Client: The starting design is an antibody Fv against a 4Fe-4S ferredoxin-type domain-containing protein.

The target sequence is: MTKIKHFRDKCIGCAYCVEIAPEFWKMNMEDGRCDLVGSARNRSWFELEIFQDEVERNRKVAAICPGKCIRIETK

The starting Fv is: VH: QVQLVQSGAEVKKPGASVKVSCKAFGYTFTDDAIHWVRQAPGQGLEWVGWILPILDLKRYAQKFQGRVTMTRDTSISTAYMELSRLRSDDTAVYYCARSEHDNFHDFDSWGQGTMVTVSS VL: DIQMTQSPSSVSASVGDRVTIACQASQYISDILNWYQQRPGKAPQLLIYKASNLQSGVPSRFSGSGSGTDFTLTINSLQPEDFATYYCQQGFGSVGTFGGGTKLEIK

Folding the sequences together gives this model.
């Protein structure tokens, strides 16, 4: 089981995530931060379970994120 | 000392293409976005787009979609902007500008500008 | 697309004057608003970032304020080197839209 976790409050709104993985990430124009589409809120984190073939591009998103607000966890 | 050095002035005919270069010094080229901004004579600044070199990520202003291509060569710390199907109203000074990775939205270092003249 | 309206388009002032330049966004942009100075024949230079933060090396006579849609650059006690064109720029939505500019001329 692999999850994306997004600490949305630290997003600076660069939209790199949208350019890498537009099917997972959308810019929210109400506050200029990215949303993880289909995620569920767990306290301050937004979480989404993903398939194995979706892991690599979201690892790129996590690595480039200026706010360091995206994590990929496998359990 | 962050420095961006651009290629020299260009004169082109309508319908041609131009490729402007921007060589970066004094910082880690791959990690910071390069924005391109143009200024027609006597006019204001107009944003063209950005490129993030490490992943070749880019976003263009809608006005330039289909005519602009931004590329880079990380081995020589150089960004490029190519504009095709030139028209007389593409005559402008073209600037490159850097934004720090953690301060993406502001352009804290600018190149000297490249004049591109499009005339018949 | 977010449009940036800058006013006035030009202003004449004397050394020692206080000048205020306004910038209005067509929609909410938080505090993602920057100000630049451009001297004739030169590239722009960053003055203010995130609406109110002074860039390193910029004199304290420059200040910025605002949030949301309405923003202001103020120059206190104008100096001869301040006669230039000023631009606001928004970065909301990962774009870099500029205002039309304000030319500050010596009276």
């Amino acid at each position: 089981m692999t999850k994306i976790k997004h600490f949305r409050d630290k997003c600076i709104g660069c939209a790199y995530c949208v350019e890498i993985a537009p099917e997972f990430w959308k810019m929210n124009m109400e506050d200029g931060r990215c949303d993880l589409v289909g995620s569920a809120r767990n306290r301050s984190w937004f979480e989404l379970e993903i398939f194995q073939d979706e892991v690599e591009r979201n690892r790129k998103v996590a690595a480039i994120c200026p706010g360091k607000c995206i994590r990929i966890e496998t359990k | 000392q962050v420095q961006l050095v651009q290629s020299g002035a260009e004169v082109k005919k309508p319908g041609a293409s131009v490729k402007v270069s921007c060589k970066a010094f004094g910082y880690t080229f791959t990690d910071d976005a390069i924005h391109w901004v143009r200024q027609a004579p006597g006019q204001g600044l107009e944003w063209v787009g950005w490129i993030l070199p490490i992943l070749d990520l880019k976003r263009y202003a809608q006005k330039f979609q289909g005519r602009v291509t931004m590329t880079r060569d990380t081995s020589i710390s150089t960004a490029y902007m190519e504009l095709s199907r030139l028209r007389s109203d593409d005559t402008a000074v073209y600037y490159c500008a850097r934004s720090e990775h953690d301060n993406f939205h502001d352009f804290d270092s600018w190149g000297q500008g490249t004049m591109v003249t499009v005339s018949s | 697309d977010i449009q940036m309206t800058q006013s006035p388009s030009s202003v004449s002032a004397s050394v020692g004057d206080r000048v205020t330049i306004a910038c209005q966004a067509s929609q909410y942009i938080s505090d993602i608003l920057n100000w630049y100075q451009q001297r004739p024949g030169k590239a722009p230079q960053l003055l203010i970032y995130k609406a109110s933060n002074l860039q390193s090396g910029v004199p304290s006579r420059f200040s910025g304020s605002g949030s949301g849609t309405d923003f202001t650059l103020t120059i206190n006690s104008l100096q001869p080197e301040d006669f230039a064109t000023y631009y606001c720029q928004q970065g909301f939505g990962s774009v870099g839209t500029f205002g039309g500019g304000t030319k500050l001329e010596i009276k």

How does it sit on the target?

Consultant: Every structure and every gain, loss or neutral effect here is a computational estimate, not a measurement. Numbering runs sequentially along each chain, without an antibody scheme.

In CDR-H2, heavy-chain Trp50, Leu52, Leu55 and Leu57 cover a helical patch formed by target Tyr16, Glu19, Ile20 and Ile64, while heavy-chain Arg59 makes a salt bridge with Glu19. In CDR-H3, heavy-chain Phe104 rests against target Cys14 and Tyr16, and heavy-chain His101 and His105 hydrogen-bond to the backbone of target Ile64 and Ile12, respectively.

Over the target's loops, light-chain Tyr28 meets Glu30, light-chain Phe92 lies against Met29, Asp31 and Gly32, and light-chain Ser94 hydrogen-bonds to the Cys14 backbone.

Client: What does heavy-chain p.Asp102Glu do to the interaction?

Consultant: It is predicted to tighten it, and this variant becomes the working design. The CDR-H3 side chain keeps its charge and lengthens by one carbon. Both versions only graze target Ile12 and Pro66, so the contacts don't explain the gain.

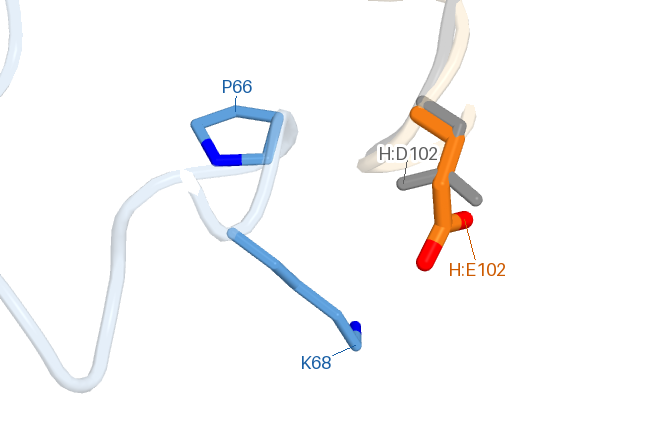
Heavy-chain p.Asp102Glu, with the old side chain gray, the new one orange, and target Pro66 and Lys68 blue. The close-ups each come from a single predicted structure, whose polar contacts are dashed; the discussion ignores those that don't recur across predictions.

Client: What affinity change is expected for heavy-chain p.Ala33Pro with light-chain p.Ile32Gly and p.Phe92Lys?

Consultant: A decrease is expected, so the working design stays. Heavy-chain position 33 in CDR-H1 still brushes target Tyr16, and light-chain position 32 in CDR-L1 has no lasting contact either way. In CDR-L3, the phenylalanine's packing disappears and Lys92 sits near target Arg33, another positive charge. Light-chain Ser94 also loses its hold on target Cys14 and Ala15, although heavy-chain Arg59 gains contact with Ala15. Repulsion and lost contacts in this arrangement may be responsible, but no substitution is isolated.

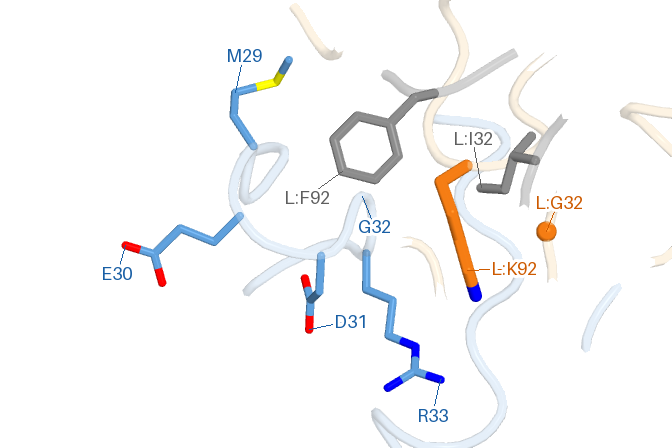
Light-chain p.Phe92Lys and p.Ile32Gly, with target Met29 through Arg33.

Client: Does the heavy-chain p.Trp50Asp variant retain, exceed or fall short of the working design's binding?

Consultant: It falls far short in the prediction and is dropped. The tryptophan lies against target Tyr16 and Glu19, whereas the variant has no reliable placement. Aspartate plausibly fails by removing a broad packing surface and bringing negative charge toward Glu19.

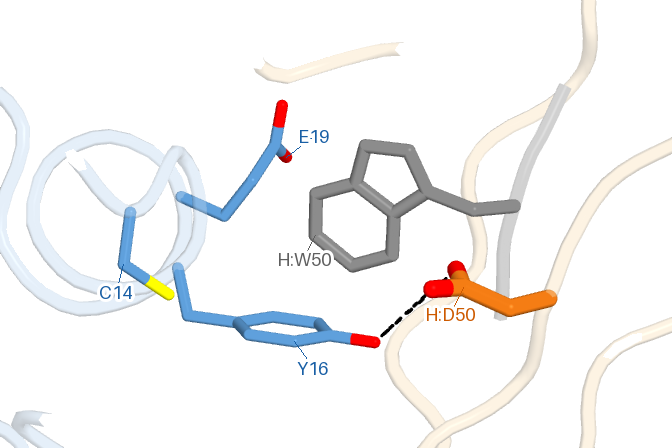
Heavy-chain p.Trp50Asp, with target Cys14, Tyr16 and Glu19.

Client: Tell me plainly whether heavy-chain p.Arg59Gly helps or harms.

Consultant: It greatly harms predicted binding and isn't kept. Glycine has no side chain to pair with target Glu19, and the model settles on no convincing complex. That suggests the salt bridge helps anchor CDR-H2.

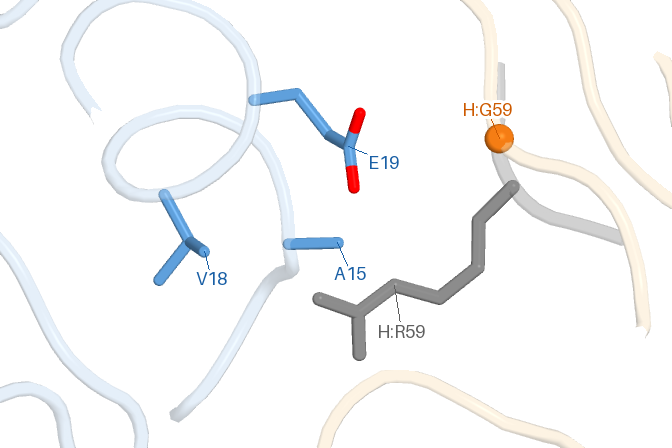
Heavy-chain p.Arg59Gly, with target Ala15, Val18 and Glu19.

Client: Do heavy-chain p.Leu57Phe and p.His105Tyr with light-chain p.Phe92Tyr improve or worsen binding?

Consultant: They worsen computed binding sharply, and none carries forward. In the working design, heavy-chain Leu57 fits against target Tyr16, Glu19 and Ile20, heavy-chain His105 bonds to target Ile12, and light-chain Phe92 covers the target's Met29 loop. All three side chains grow, so crowding is possible, but the variant's position is too uncertain to tell.

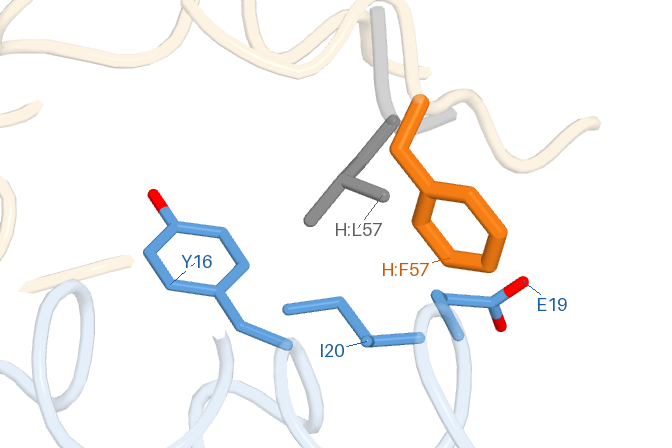
Heavy-chain p.Leu57Phe laid onto the earlier design's pose, with target Tyr16, Glu19 and Ile20.

Client: In the model, does heavy-chain p.Asp106Tyr with light-chain p.Gly91Leu and p.Phe92Lys tighten or loosen the complex?

Consultant: It tightens the modelled complex, and all three join the working design. Light-chain Lys92 preserves the packing against target Met29, Asp31 and Gly32 and adds hydrogen bonds to the Met29 and Glu30 backbone. A flexible, positive side chain plausibly suits this acidic loop.

Neither heavy-chain position 106 in CDR-H3 nor light-chain position 91 in CDR-L3 holds a steady target contact, before or after. The same lysine sits differently in the earlier variant, so its surroundings probably matter.

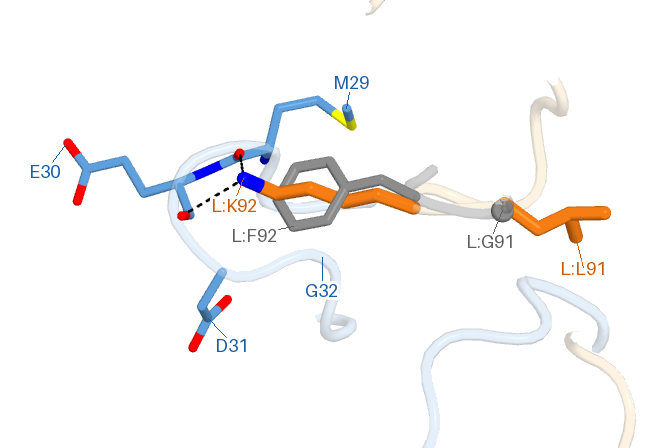
Light-chain p.Phe92Lys and p.Gly91Leu, with target Met29 through Gly32.

Client: Say what heavy-chain p.Asn103Asp does to the interaction.

Consultant: Nothing notable; the predicted interaction holds, and the working design keeps asparagine. Neither residue at this CDR-H3 position engages the target consistently, which may be why the added charge is tolerated.

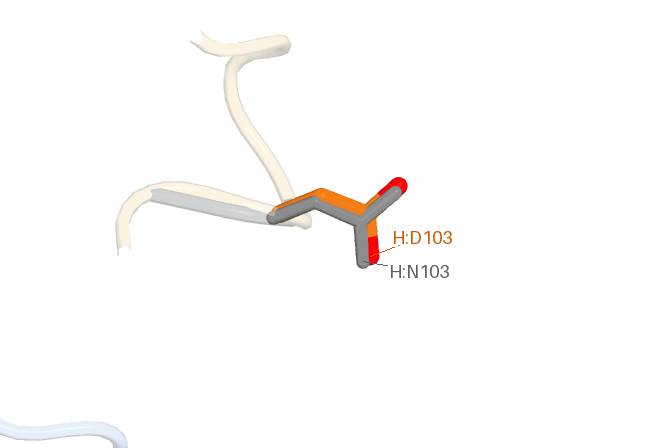
Heavy-chain p.Asn103Asp, with no target residue near enough to draw.

Client: What is the expected affinity change for heavy-chain p.Trp50Ile?

Consultant: A large predicted decrease, so tryptophan stays. Its ring rests on target Tyr16, and with isoleucine no dependable binding mode emerges. Since an uncharged replacement also fares badly, the broad aromatic face seems to matter beyond simple hydrophobicity.

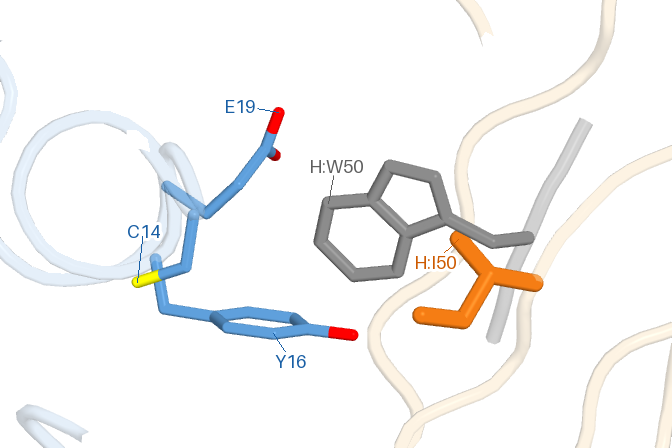
Heavy-chain p.Trp50Ile, with target Cys14, Tyr16 and Glu19.

Client: With light-chain p.Lys92Met and p.Gly93Arg, does binding match, exceed or fall short of the working design's?

Consultant: It is computed to fall far short, and both are discarded. Light-chain Met92 touches only target Asp31, losing the lysine's hydrogen bonds. Where glycine only skims the surface, light-chain Arg93 presses against target Met27, Met29 and Gly32 and bonds to the Met29 backbone. Meanwhile, heavy-chain His101 loses packing against target Tyr16, as does light-chain Ser94 against target Cys14. The new contacts apparently don't repay the losses.

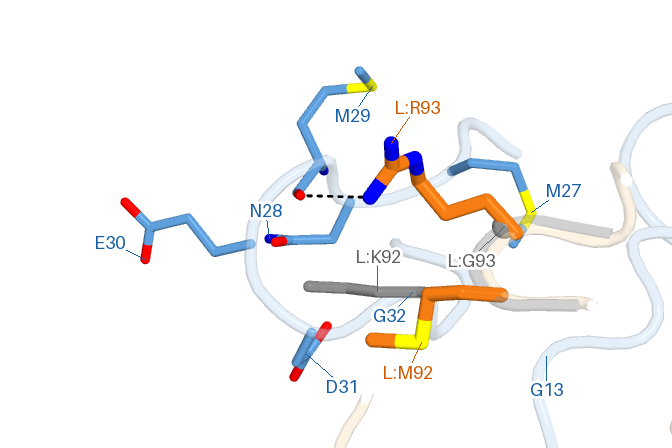
Light-chain p.Lys92Met and p.Gly93Arg, with target Gly13 and Met27 through Gly32.

Client: Do heavy-chain p.Leu52Ile and p.Leu57Ile help or harm?

Consultant: They harm predicted binding severely, so both leucines remain. Heavy-chain Leu52 nestles against target Tyr16 and Ile64, and heavy-chain Leu57 against target Tyr16, Glu19 and Ile20. The variant can't be placed with any assurance. Isoleucine is the same size but branches nearer the backbone, so shape may be critical at one or both positions.

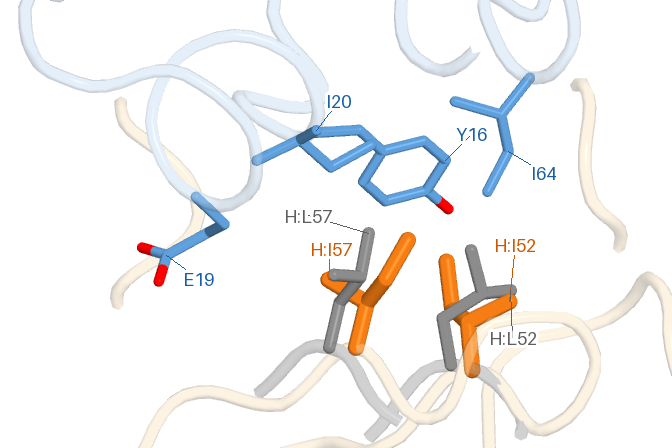
Heavy-chain p.Leu52Ile and p.Leu57Ile, with target Tyr16, Glu19, Ile20 and Ile64.

Client: Can you tell me whether heavy-chain p.Trp50Leu, p.Leu57Met and p.His105Trp improve or worsen binding?

Consultant: They worsen it greatly in the model and aren't adopted. They replace two residues lying against target Tyr16, plus the histidine that touches and bonds to target Ile12. No trustworthy complex results. Losing tryptophan could be enough, given the single substitutions there, so the other two can't be judged separately.

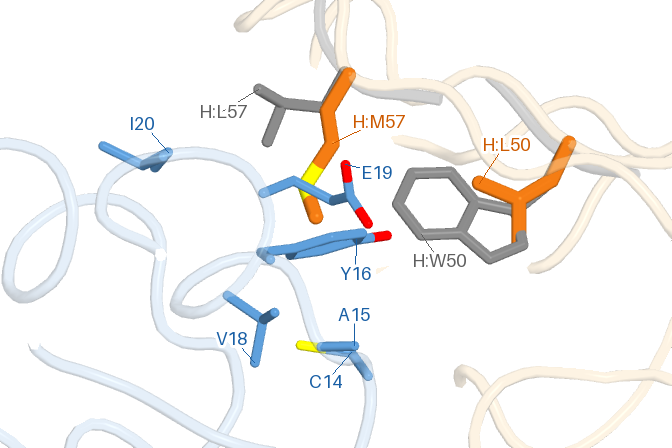
Heavy-chain p.Trp50Leu and p.Leu57Met laid onto the earlier design's pose, with target residues including Tyr16, Glu19 and Ile20.

Client: Do heavy-chain p.Arg59Phe and p.Phe104Gln tighten or loosen the complex?

Consultant: They loosen the modelled complex drastically, leaving the working design unchanged. The first removes the charge paired with target Glu19, and the second replaces the ring against target Cys14 and Tyr16 with a polar amide. Either could matter, and the variant's geometry is unresolved.

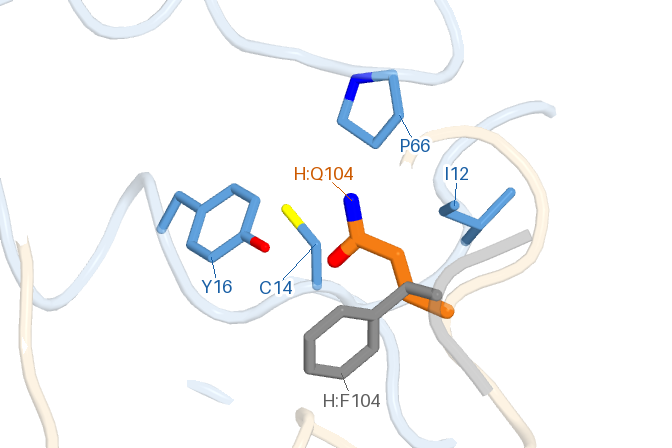
Heavy-chain p.Phe104Gln, with target Ile12, Cys14, Tyr16 and Pro66.

Client: What do heavy-chain p.Ala33Pro and light-chain p.Ile32Gly do to the current working design's interaction?

Consultant: They are predicted to tighten it, and both carry forward. Heavy-chain Pro33 brushes target Tyr16 as alanine does, light-chain position 32 still has no lasting contact, and heavy-chain His101 loses its packing against Tyr16. These contacts don't account for the gain. Proline restricts a backbone and glycine frees it, so altered loop shape is one possibility.

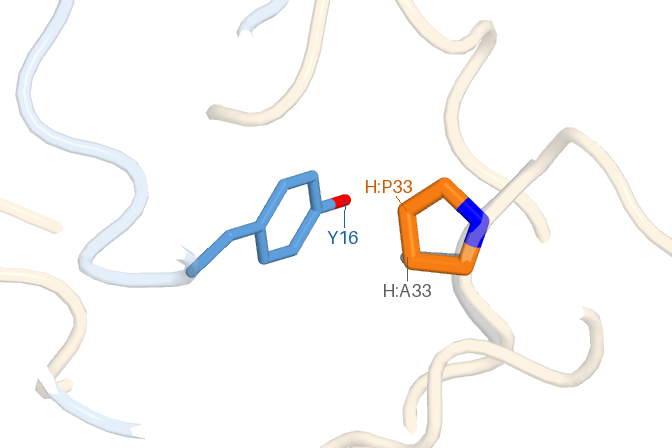
Heavy-chain p.Ala33Pro, with target Tyr16.

Client: How is affinity expected to change with light-chain p.Gly32Arg, p.Leu91Phe and p.Ser94Gly?

Consultant: A large decrease is expected, and none is kept. Light-chain Arg32 gains packing and a backbone hydrogen bond at target Ile12, but approaches the positive target Arg33. Light-chain position 91 stays unengaged. Light-chain Gly94 bonds backbone to backbone with target Gly13, replacing serine's bond to Cys14, and heavy-chain Leu55 loses contact with target Ile20. Repulsion and the shifted bond may both contribute.

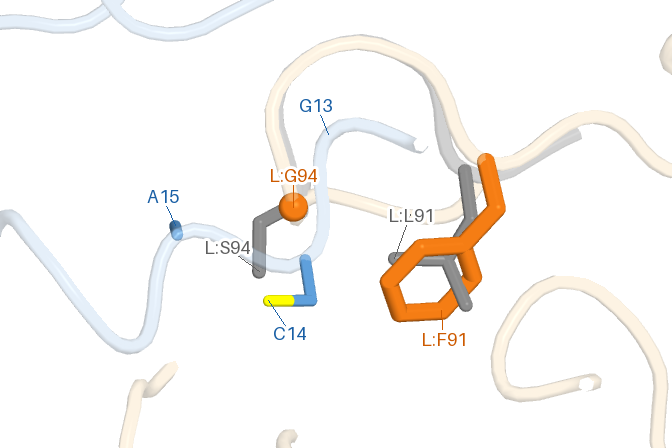
Light-chain p.Ser94Gly and p.Leu91Phe, with target Gly13, Cys14 and Ala15.

Client: Does heavy-chain p.Arg59Val with light-chain p.Lys92Tyr retain, exceed or fall short of the working design's binding?

Consultant: Its predicted binding falls far short, so it is set aside. Light-chain Tyr92 keeps the loop packing and bonds to the backbone of target Met29, Asp31 and Gly32, though no longer Glu30. Heavy-chain Val59 touches target Glu19 but cannot form a salt bridge. Heavy-chain His105 also loses packing against target Ile12, and light-chain Ser94 its bond to target Cys14. The missing bridge is the likeliest cause, since every variant lacking that arginine fares badly.

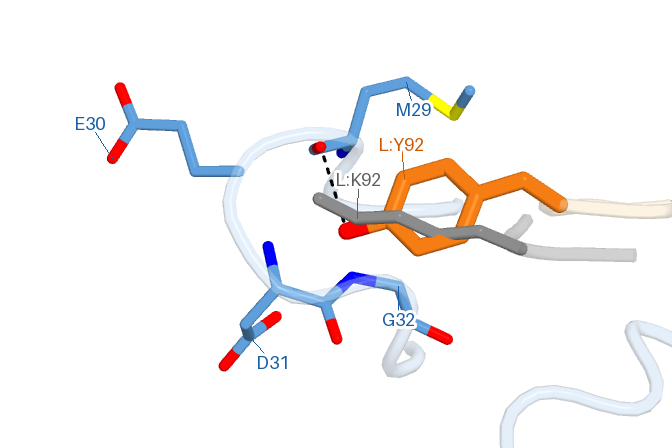
Light-chain p.Lys92Tyr, with target Met29 through Gly32.

Client: Which design is best overall?

Consultant: The one carrying heavy-chain p.Ala33Pro, p.Asp102Glu and p.Asp106Tyr with light-chain p.Ile32Gly, p.Gly91Leu and p.Phe92Lys. It is predicted to bind far better than the start, with a confidently modelled interface.

Its sequence is: VH: QVQLVQSGAEVKKPGASVKVSCKAFGYTFTDDPIHWVRQAPGQGLEWVGWILPILDLKRYAQKFQGRVTMTRDTSISTAYMELSRLRSDDTAVYYCARSEHENFHYFDSWGQGTMVTVSS VL: DIQMTQSPSSVSASVGDRVTIACQASQYISDGLNWYQQRPGKAPQLLIYKASNLQSGVPSRFSGSGSGTDFTLTINSLQPEDFATYYCQQLKGSVGTFGGGTKLEIK

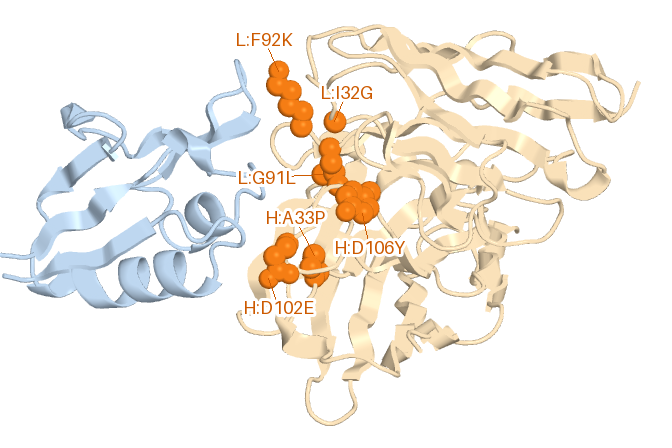
The whole final complex, with the target pale blue, the binder pale orange and side chains differing from the start as orange spheres.

Client: What does this target want from a binder?

Consultant: The predictions favor a closely fitted heavy-chain surface around target Tyr16: aromatic Trp50 and Phe104, leucines at 52 and 57, and positive Arg59 paired with target Glu19. Heavy-chain Leu55 covers target Ile20 and Ile64, while heavy-chain His101 and His105 and light-chain Ser94 supply hydrogen bonds to the target backbone. The evidence is firmest for Trp50 and Arg59, each replaced alone.

At the target's Met29 to Gly32 loop, they favor light-chain Lys92 when accompanied by light-chain Leu91 and heavy-chain Tyr106. They disfavor reshaping the CDR-H2 patch, removing the salt bridge and, more tentatively, placing positive charge beside target Arg33. Every predicted gain leaves the heavy-chain core intact and includes substitutions at positions with little direct target contact.